Nanobody variants against an Actinomycetota CRM domain-containing protein

The binder covered a largely helical face of a CRM domain-containing protein from Actinomycetota, along with the loops beside it. Small and nonpolar side chains lay next to glutamates on this surface, and a loop added further charged residues. None of these nanobodies was made or assayed, and all structures and outcomes are computed predictions.

Target sequence: MSLTGRQIRQLRKIGHHLDPVVIIGKANVGAGTVAQASESLEAHELIKCSVLDTSALTARAAADEVAKSCGAEIVQVIGRRFTLYRRSSRDDIEHIDIS

Starting nanobody: EVQLVESGGGVVQPGGSLRLSCAASGFTISKSIMYWYRQAAGIERELIASIFVPGNTNYVDSVKGRFTISRDNSENTMYLQMNSLRAEDTGLYYCAKPEGRSGGLYGSGVLPYRVWGQGTLVTVSS

Structure prediction before any mutation:
């Protein structure tokens, strides 16, 4: 369910140095973008996305759309970047400890 | 040993309906992202529908409101319900999943690998 304030702060600390793995450009948020984000969340649980100036979307609008489509939580939106979290269903990764 | 087998394709008239099935083996379908793609003659495969691990779905605009992706975890099977079919929906329909850790290198231009079925043909003609 929803992340607590403490959990969000912990995830922001972990995610501070992440490089973006999803880039949103002139095509805005398409089916491929959502698929890429969901695959990245299954692999890493915490991902950073970047919204290029060529996109018509603000970072907040892009974050809302991707998070809703993927069933992910928005951890942070700063500038033209946003960070998403979703616990992975995979058993072969080390899950991020947000307890 | 991971296998995907599509079925349910056929010939229908415009406005008709078909339900495609994708029987999965070698993995638990509810723990994987699953996709439907289609390929018209002379065109690259197009992603048209996705169902994500939490159960959320996503569609390209051309099929929204007409196609519904779903899964039955007890049968380890994914479905595509196609309603209000049009001539431009004619093509070979594939189910797919991301291959394990081979989802490609993000930001590198390398496309992720998919595990594909053999495809099932849908023909919409009068």
């Amino acid at each position: 369910m929803s992340l607590t304030g403490r959990q969000i702060r912990q995830l922001r600390k972990i995610g501070h140095h992440l490089d973006p793995v999803v880039i949103i450009g002139k095509a805005n948020v398409g089916a491929g973008t959502v698929a890429q984000a969901s695959e990245s969340l299954e692999a890493h649980e915490l991902i950073k996305c970047s919204v290029l100036d060529t996109s018509a979307l603000t970072a907040r609008a892009a974050a809302d759309e991707v998070a809703k489509s993927c069933g992910a939580e928005i951890v942070q939106v700063i500038g033209r970047r946003f960070t998403l979290y979703r616990r992975s269903s995979r058993d072969d990764i080390e899950h991020i400890d947000i307890s | 040993e991971v296998q995907l087998v599509e079925s349910g394709g056929g010939v229908v008239q415009p406005g008709g309906s078909l339900r495609l099935s994708c029987a999965a083996s070698g993995f638990t379908i509810s723990k994987s992202i699953m996709y439907w793609y289609r390929q018209a003659a002379g065109i690259e495969r197009e992603l048209i529908a996705s169902i994500f691990v939490p159960g959320n779905t996503n569609y390209v605009d051309s099929v929204k409101g007409r196609f519904t992706i779903s899964r039955d975890n007890s049968e380890n099977t994914m479905y595509l319900q196609m309603n209000s079919l049009r001539a431009e929906d004619t093509g070979l329909y594939y189910c797919a999943k991301p291959e394990g850790r081979s989802g490609g290198l993000y930001g590198s231009g390398v496309l992720p690998y998919r595990v594909w079925g053999q495809g099932t043909l849908v023909t919409v003609s009068s």

Numbering runs sequentially along each chain and follows no antibody scheme. At the start, the binder's Ile33, Tyr35, Pro98 and Arg114 surrounded target Glu39, while CDR2 covered the patch around target Val34 and Cys70. Each design was made from the best one so far, the incumbent, and compared with it.

Design 1. Leucine in place of Arg114, in CDR3, gave a large predicted loss. The arginine had formed a salt bridge with target Glu39, which a neutral leucine cannot do. The variant could not be placed reliably on the target, suggesting that the charge pair helped anchor the starting binder.

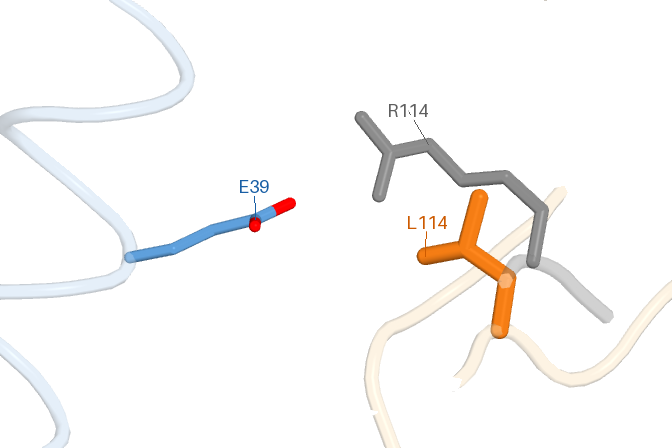
Leucine in place of Arg114 near target Glu39, with the old side chain gray, the new one orange and target residues blue. Each close-up shows one of several predicted models, with close polar atoms joined by dashes; the discussion ignores those that don't recur across predictions.

Design 2. With leucine in place of Phe52, in CDR2, the nanobody was predicted to bind far worse. The ring had rested against target Val34, Ala35, Ser38, Ser69 and Cys70, and no dependable complex emerged without it. Leucine is also hydrophobic, but was probably too small to span this patch.

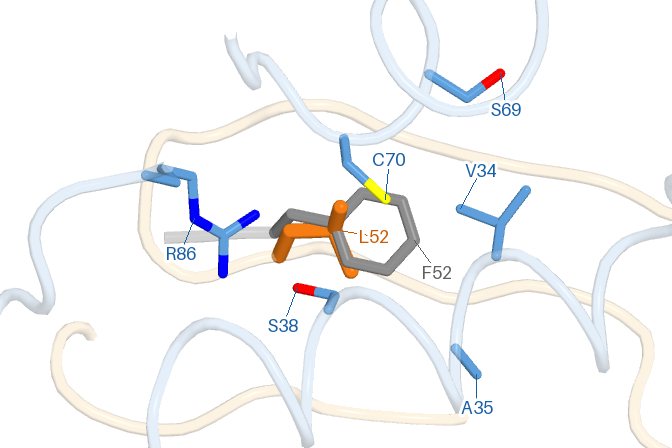
Leucine in place of Phe52, with target Val34, Ala35, Ser38, Ser69, Cys70 and Arg86.

Design 3. Tyrosine in place of Gly100, in CDR3, increased predicted affinity, and this design became the incumbent. Glycine had made no lasting contact, whereas tyrosine lay against target Arg90. Aromatic rings pair well with the flat, charged end of arginine, which may account for the gain.

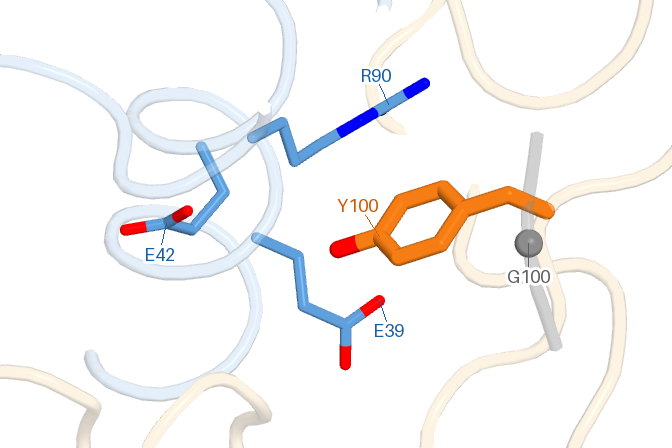
Tyrosine in place of Gly100, with target Glu39, Glu42 and Arg90.

Design 4. Arginine in place of Pro54 in CDR2 was combined with leucine in place of Pro98, glycine in place of Tyr100 and leucine in place of Tyr106 in CDR3. The design badly underperformed in silico. The old residues had touched target Arg86, Glu39, Arg90 and Ala43, respectively, and the variant had no convincing placement. Repulsion between the new arginine and target Arg86 was plausible, but no single replacement could be blamed.

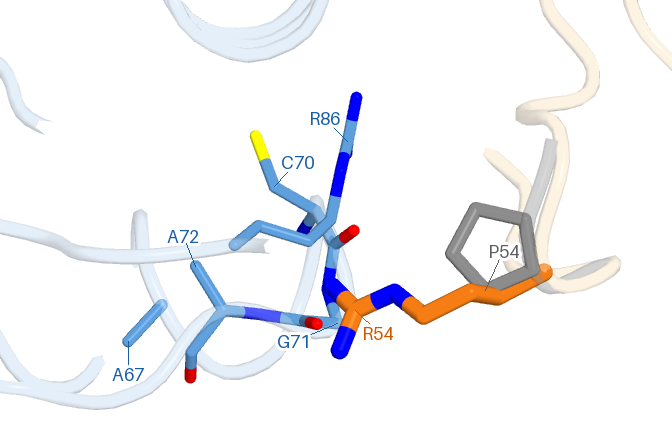
Arginine in place of Pro54, overlaid on the earlier pose, with target Cys70, Gly71 and Arg86.

Design 5. Isoleucine in place of Asn56, in CDR2, brought a predicted loss. Asparagine had hydrogen-bonded to the backbone of target Lys68 and packed against Ser69 and Cys70. Isoleucine, whose side chain cannot form that bond, only grazed target Ser69, Cys70 and Gly71. Binder Phe52 also lost target Ser69, and binder Pro54 lost target Arg86, so the bond may have helped seat the whole loop.

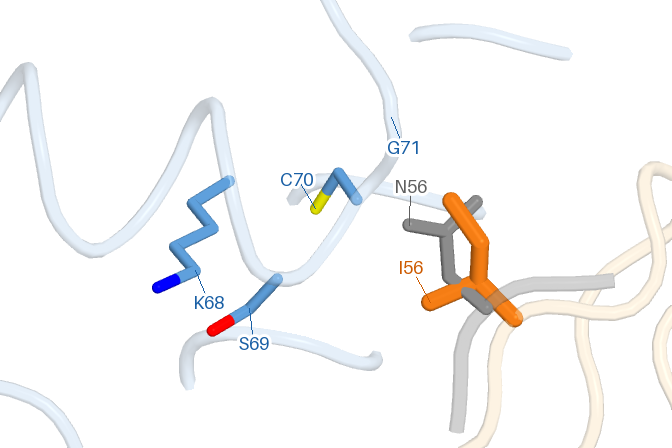
Isoleucine in place of Asn56, with target Lys68, Ser69, Cys70 and Gly71.

Design 6. Leucine in place of Arg114, now alongside Tyr100, decreased predicted affinity. The salt bridge to target Glu39 disappeared, and leucine found no stable contact to make up for it.

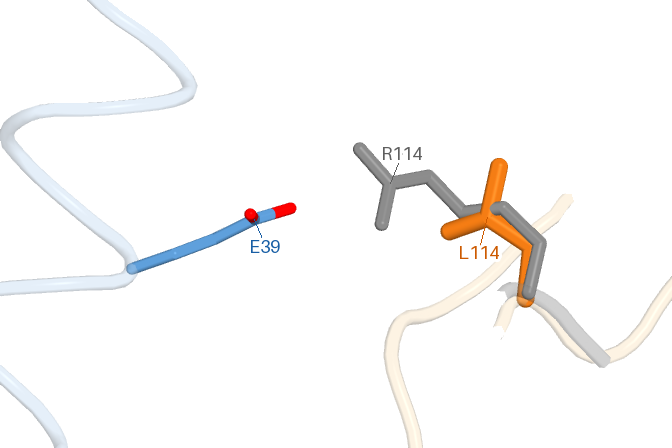
Leucine in place of Arg114, with target Glu39.

Design 7. Phenylalanine in place of Ile29, in CDR1, outperformed the incumbent in silico and was kept. Neither residue consistently touched the target. However, nearby binder Lys31 gained packing against target Ser89 and a salt bridge with Asp91, so the larger side chain may have helped by adjusting the shape of CDR1.

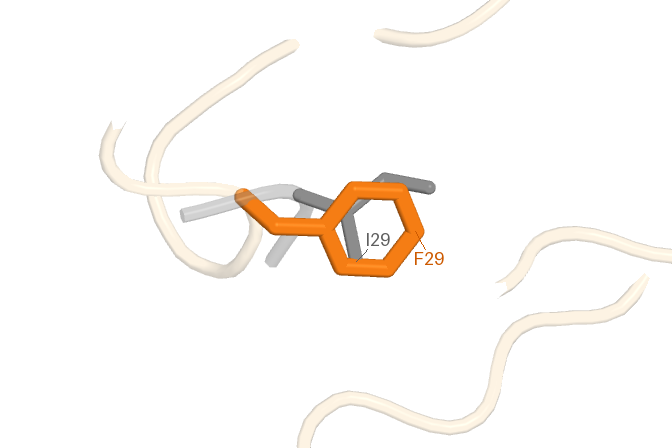
Phenylalanine in place of Ile29, with no target residue near enough to draw.

Design 8. Leucine in place of Tyr106, in CDR3, left predicted binding about the same, and the incumbent stayed. Tyrosine had leaned on target Gln36 in this model, while leucine had no regular partner. That packing apparently contributed little.

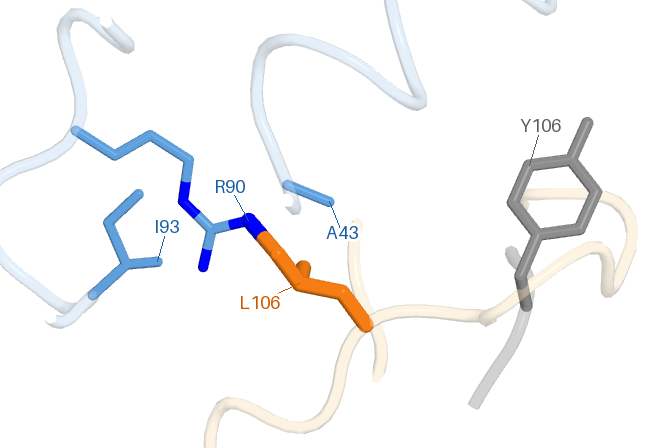
Leucine in place of Tyr106, with the old binder overlaid on the new pose near target Ala43, Arg90 and Ile93.

Design 9. Arginine in place of Tyr35, in CDR1, sharply decreased predicted affinity. Tyrosine had packed against target Ala35 and Glu39 and hydrogen-bonded to the glutamate. Although a positive charge might seem suited to that neighbour, the variant yielded no trustworthy complex. The fit of the ring and its hydroxyl probably mattered more than charge.

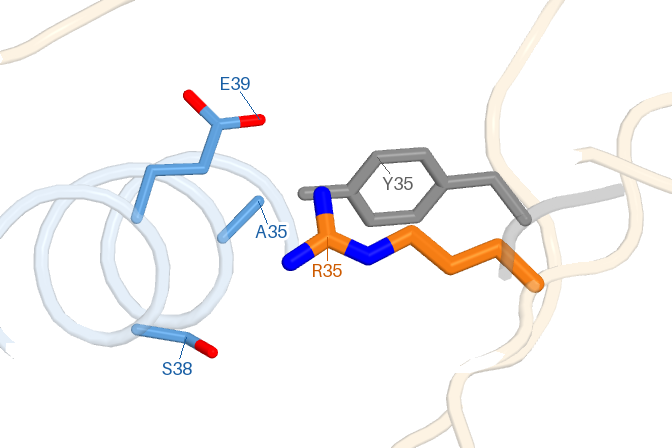
Arginine in place of Tyr35, with target Ala35, Ser38 and Glu39.

Design 10. Lysine in place of Tyr35 produced a large predicted loss. The binding orientation again became uncertain. Like arginine, this flexible cation seemed unable to reproduce the ring's packing over target Ala35 together with its hydrogen bond to Glu39.

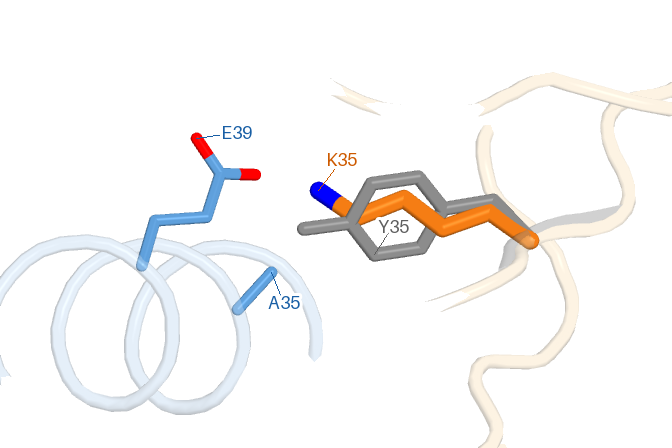
Lysine in place of Tyr35, overlaid on the earlier pose, with target Ala35 and Glu39.

Design 11. Proline in place of Leu111, in CDR3, gave a predicted gain and was carried forward. Neither residue held a contact with the target, so the contacts did not explain the result. Proline restricts the backbone and might have steadied the long loop.

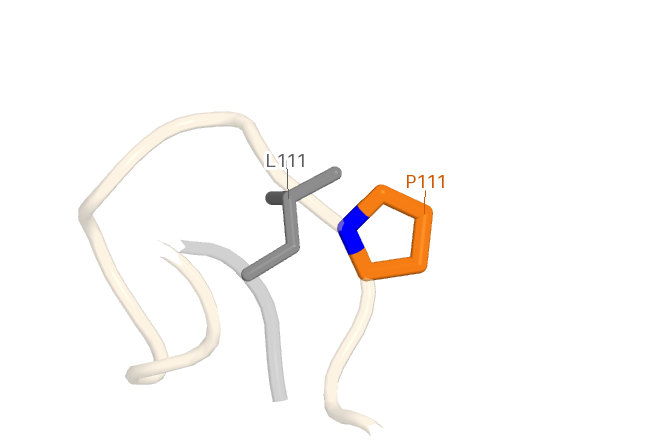
Proline in place of Leu111, with the old binder overlaid on the new pose and no target residue in range.

Design 12. This design had arginine in place of both Ser50 and Asn56 and tryptophan in place of Tyr59 in CDR2, plus histidine in place of Tyr100 in CDR3. It was predicted to bind far worse. Binder Ser50 and Tyr59 had only brushed target Ala35 and Ala31, respectively. Binder Asn56 had bonded to the backbone of target Lys68, and Tyr100 had rested on target Arg90. No reliable complex formed, perhaps because bulkier residues crowded the CDR2 interface, though the individual effects could not be separated.

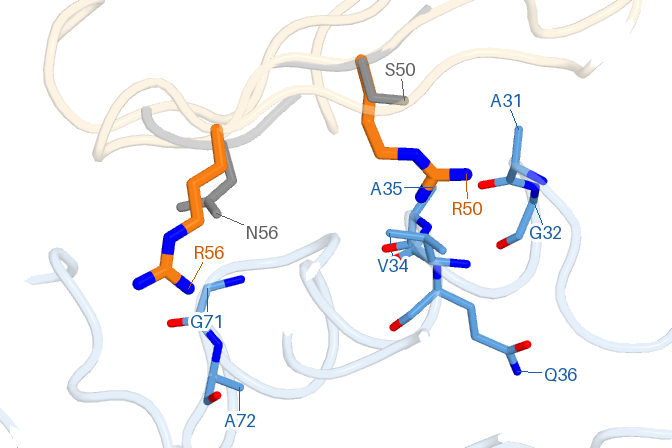
Arginine in place of Asn56 and Ser50, overlaid on the earlier pose, with target Ala31, Val34, Ala35 and Gly71.

Design 13. Leucine in place of Arg114, on the incumbent carrying Phe29 and Pro111, underperformed in silico. Target Glu39 lost both the salt bridge and its packing with binder Tyr35. The improvements elsewhere had evidently not made the arginine dispensable.

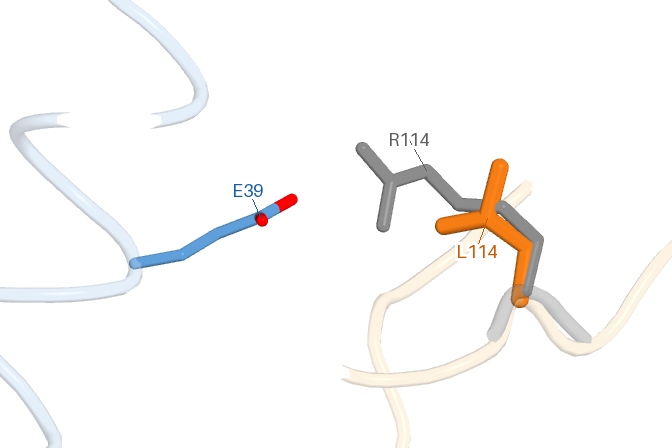
Leucine in place of Arg114, beside target Glu39.

Design 14. With arginine in place of Tyr106, predicted affinity was essentially unchanged, and the replacement was not kept. Tyrosine had by now been lying against target Glu39, whereas arginine skimmed target His44, Glu94 and Ile96. Binder Tyr100 gained a hydrogen bond to the backbone of target Glu39, and binder Pro112 packed against that residue, possibly offsetting the lost contact.

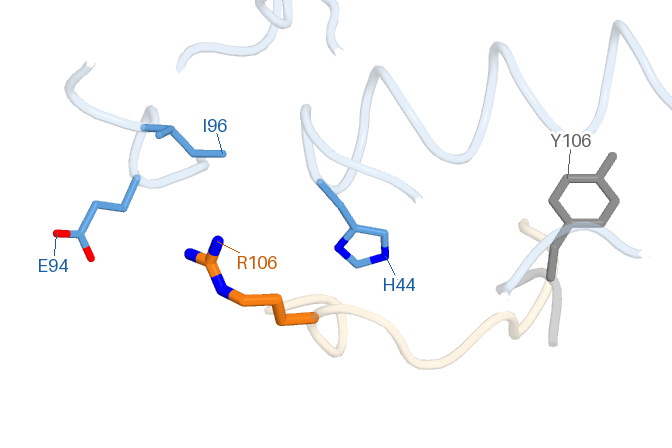
Arginine in place of Tyr106, with the old binder overlaid on the new pose near target His44, Glu94 and Ile96.

Design 15. Arginine in place of Leu105, in CDR3, made no appreciable predicted difference, so the incumbent stood. Neither side chain engaged the target steadily, which fitted the tolerance for such different chemistry.

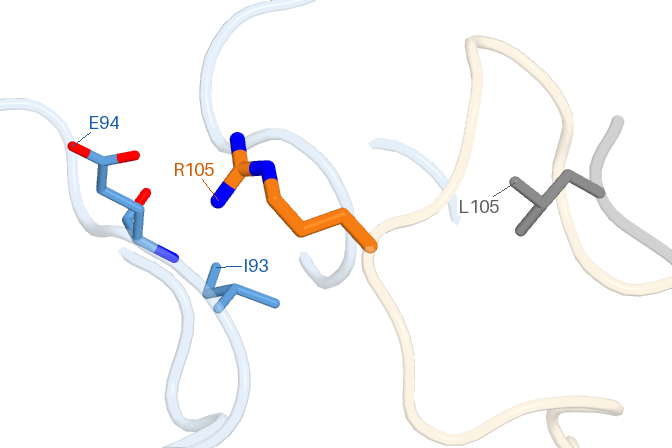
Arginine in place of Leu105, with the old binder overlaid on the new pose near target Ile93 and Glu94.

Design 16. With alanine in place of Lys31, in CDR1, the design was predicted to bind worse. The backbone hydrogen bond to target Ser89 survived, but the packing on that serine and the salt bridge with target Asp91 did not. The long, charged side chain therefore appeared to contribute in its own right.

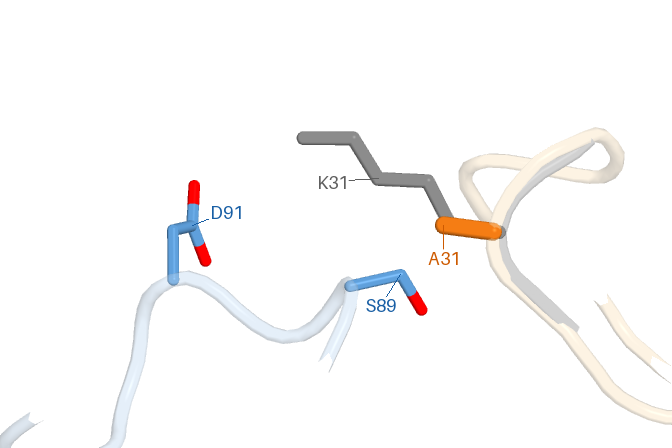
Alanine in place of Lys31, with target Ser89 and Asp91.

Design 17. Proline in place of Val53 in CDR2 came with phenylalanine in place of Tyr100, arginine in place of Leu105 and threonine in place of Val110 in CDR3. Predicted affinity increased, and all four were adopted. Phe100 kept the contact with target Arg90 and also packed against Glu39 and Glu42. Pro53 lightly touched target Glu42 and Ser89, as valine had, and also Ser38 and Arg86. Positions 105 and 110 had no persistent contact before or after. The ring's broader packing was a plausible contributor, but only Arg105 had been tried alone, without evident effect.

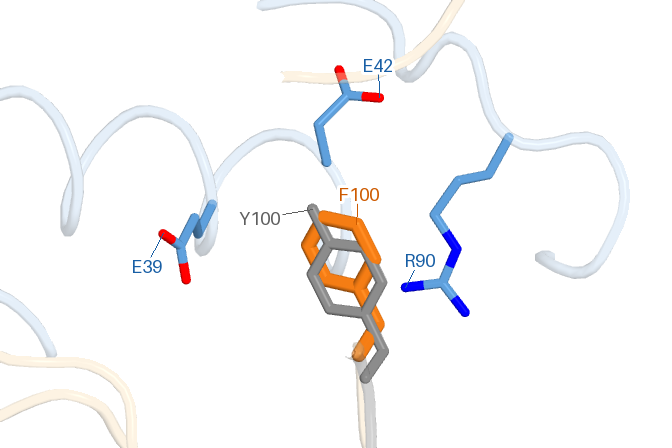
Phenylalanine in place of Tyr100, with target Glu39, Glu42 and Arg90.

Design 18. Glutamine in place of Pro54, in CDR2, led to a large predicted loss. Proline had sat against target Gly71 and Arg86, and the variant had no well-defined position on the target. A compact, rigid residue may be needed here, which would also fit the result of design 4, where arginine occupied this position.

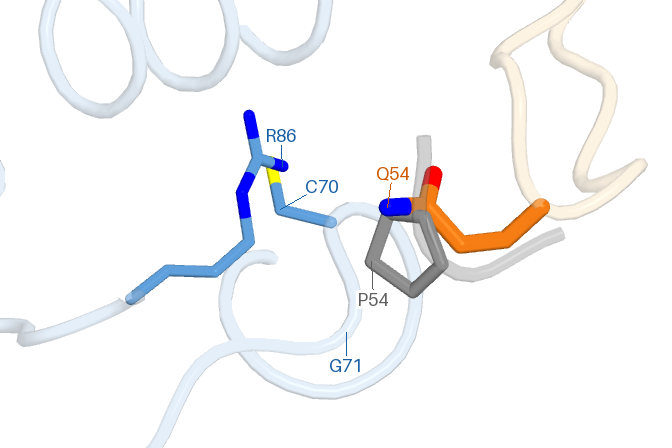
Glutamine in place of Pro54, with target Cys70, Gly71 and Arg86.

Design 17 was the best overall. It had a confidently modelled interface and was predicted to bind far better than the start, from which it differed by Phe29, Pro53, Phe100, Arg105, Thr110 and Pro111.

Final nanobody: EVQLVESGGGVVQPGGSLRLSCAASGFTFSKSIMYWYRQAAGIERELIASIFPPGNTNYVDSVKGRFTISRDNSENTMYLQMNSLRAEDTGLYYCAKPEFRSGGRYGSGTPPYRVWGQGTLVTVSS

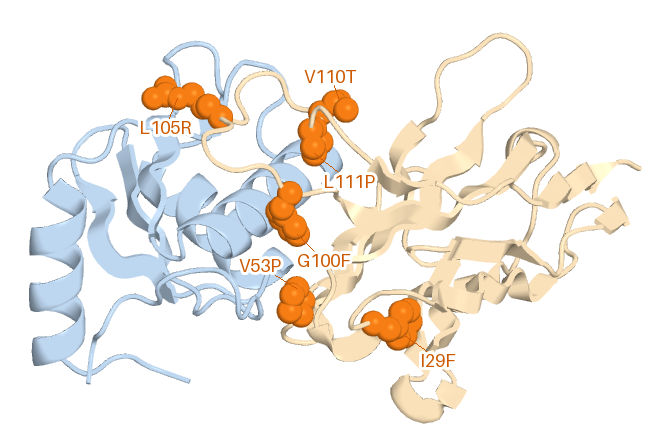
The final complex, with the target pale blue, the binder pale orange and side chains that differ from the start as orange spheres.

The predictions favored a binder that surrounds target Glu39, with arginine at 114 for a salt bridge and tyrosine at 35 for packing and a hydrogen bond. An aromatic ring at 100 extended the interface to target Arg90. In CDR2 they favored phenylalanine at 52 over the patch of small residues, proline at 54 against target Arg86, and asparagine at 56 to bond with the target backbone. Lysine was preferred to alanine at 31, although its salt bridge was absent from the final model. Binder Phe29 and Pro111 seemed to help indirectly, while positions 105 and 106 tolerated the replacements tried. The predictions disfavored trading the polar contacts at 56 and 114 for aliphatic side chains, shrinking Phe52, putting a long flexible residue at 54, or exchanging Tyr35 for a cation, even with a glutamate next to it.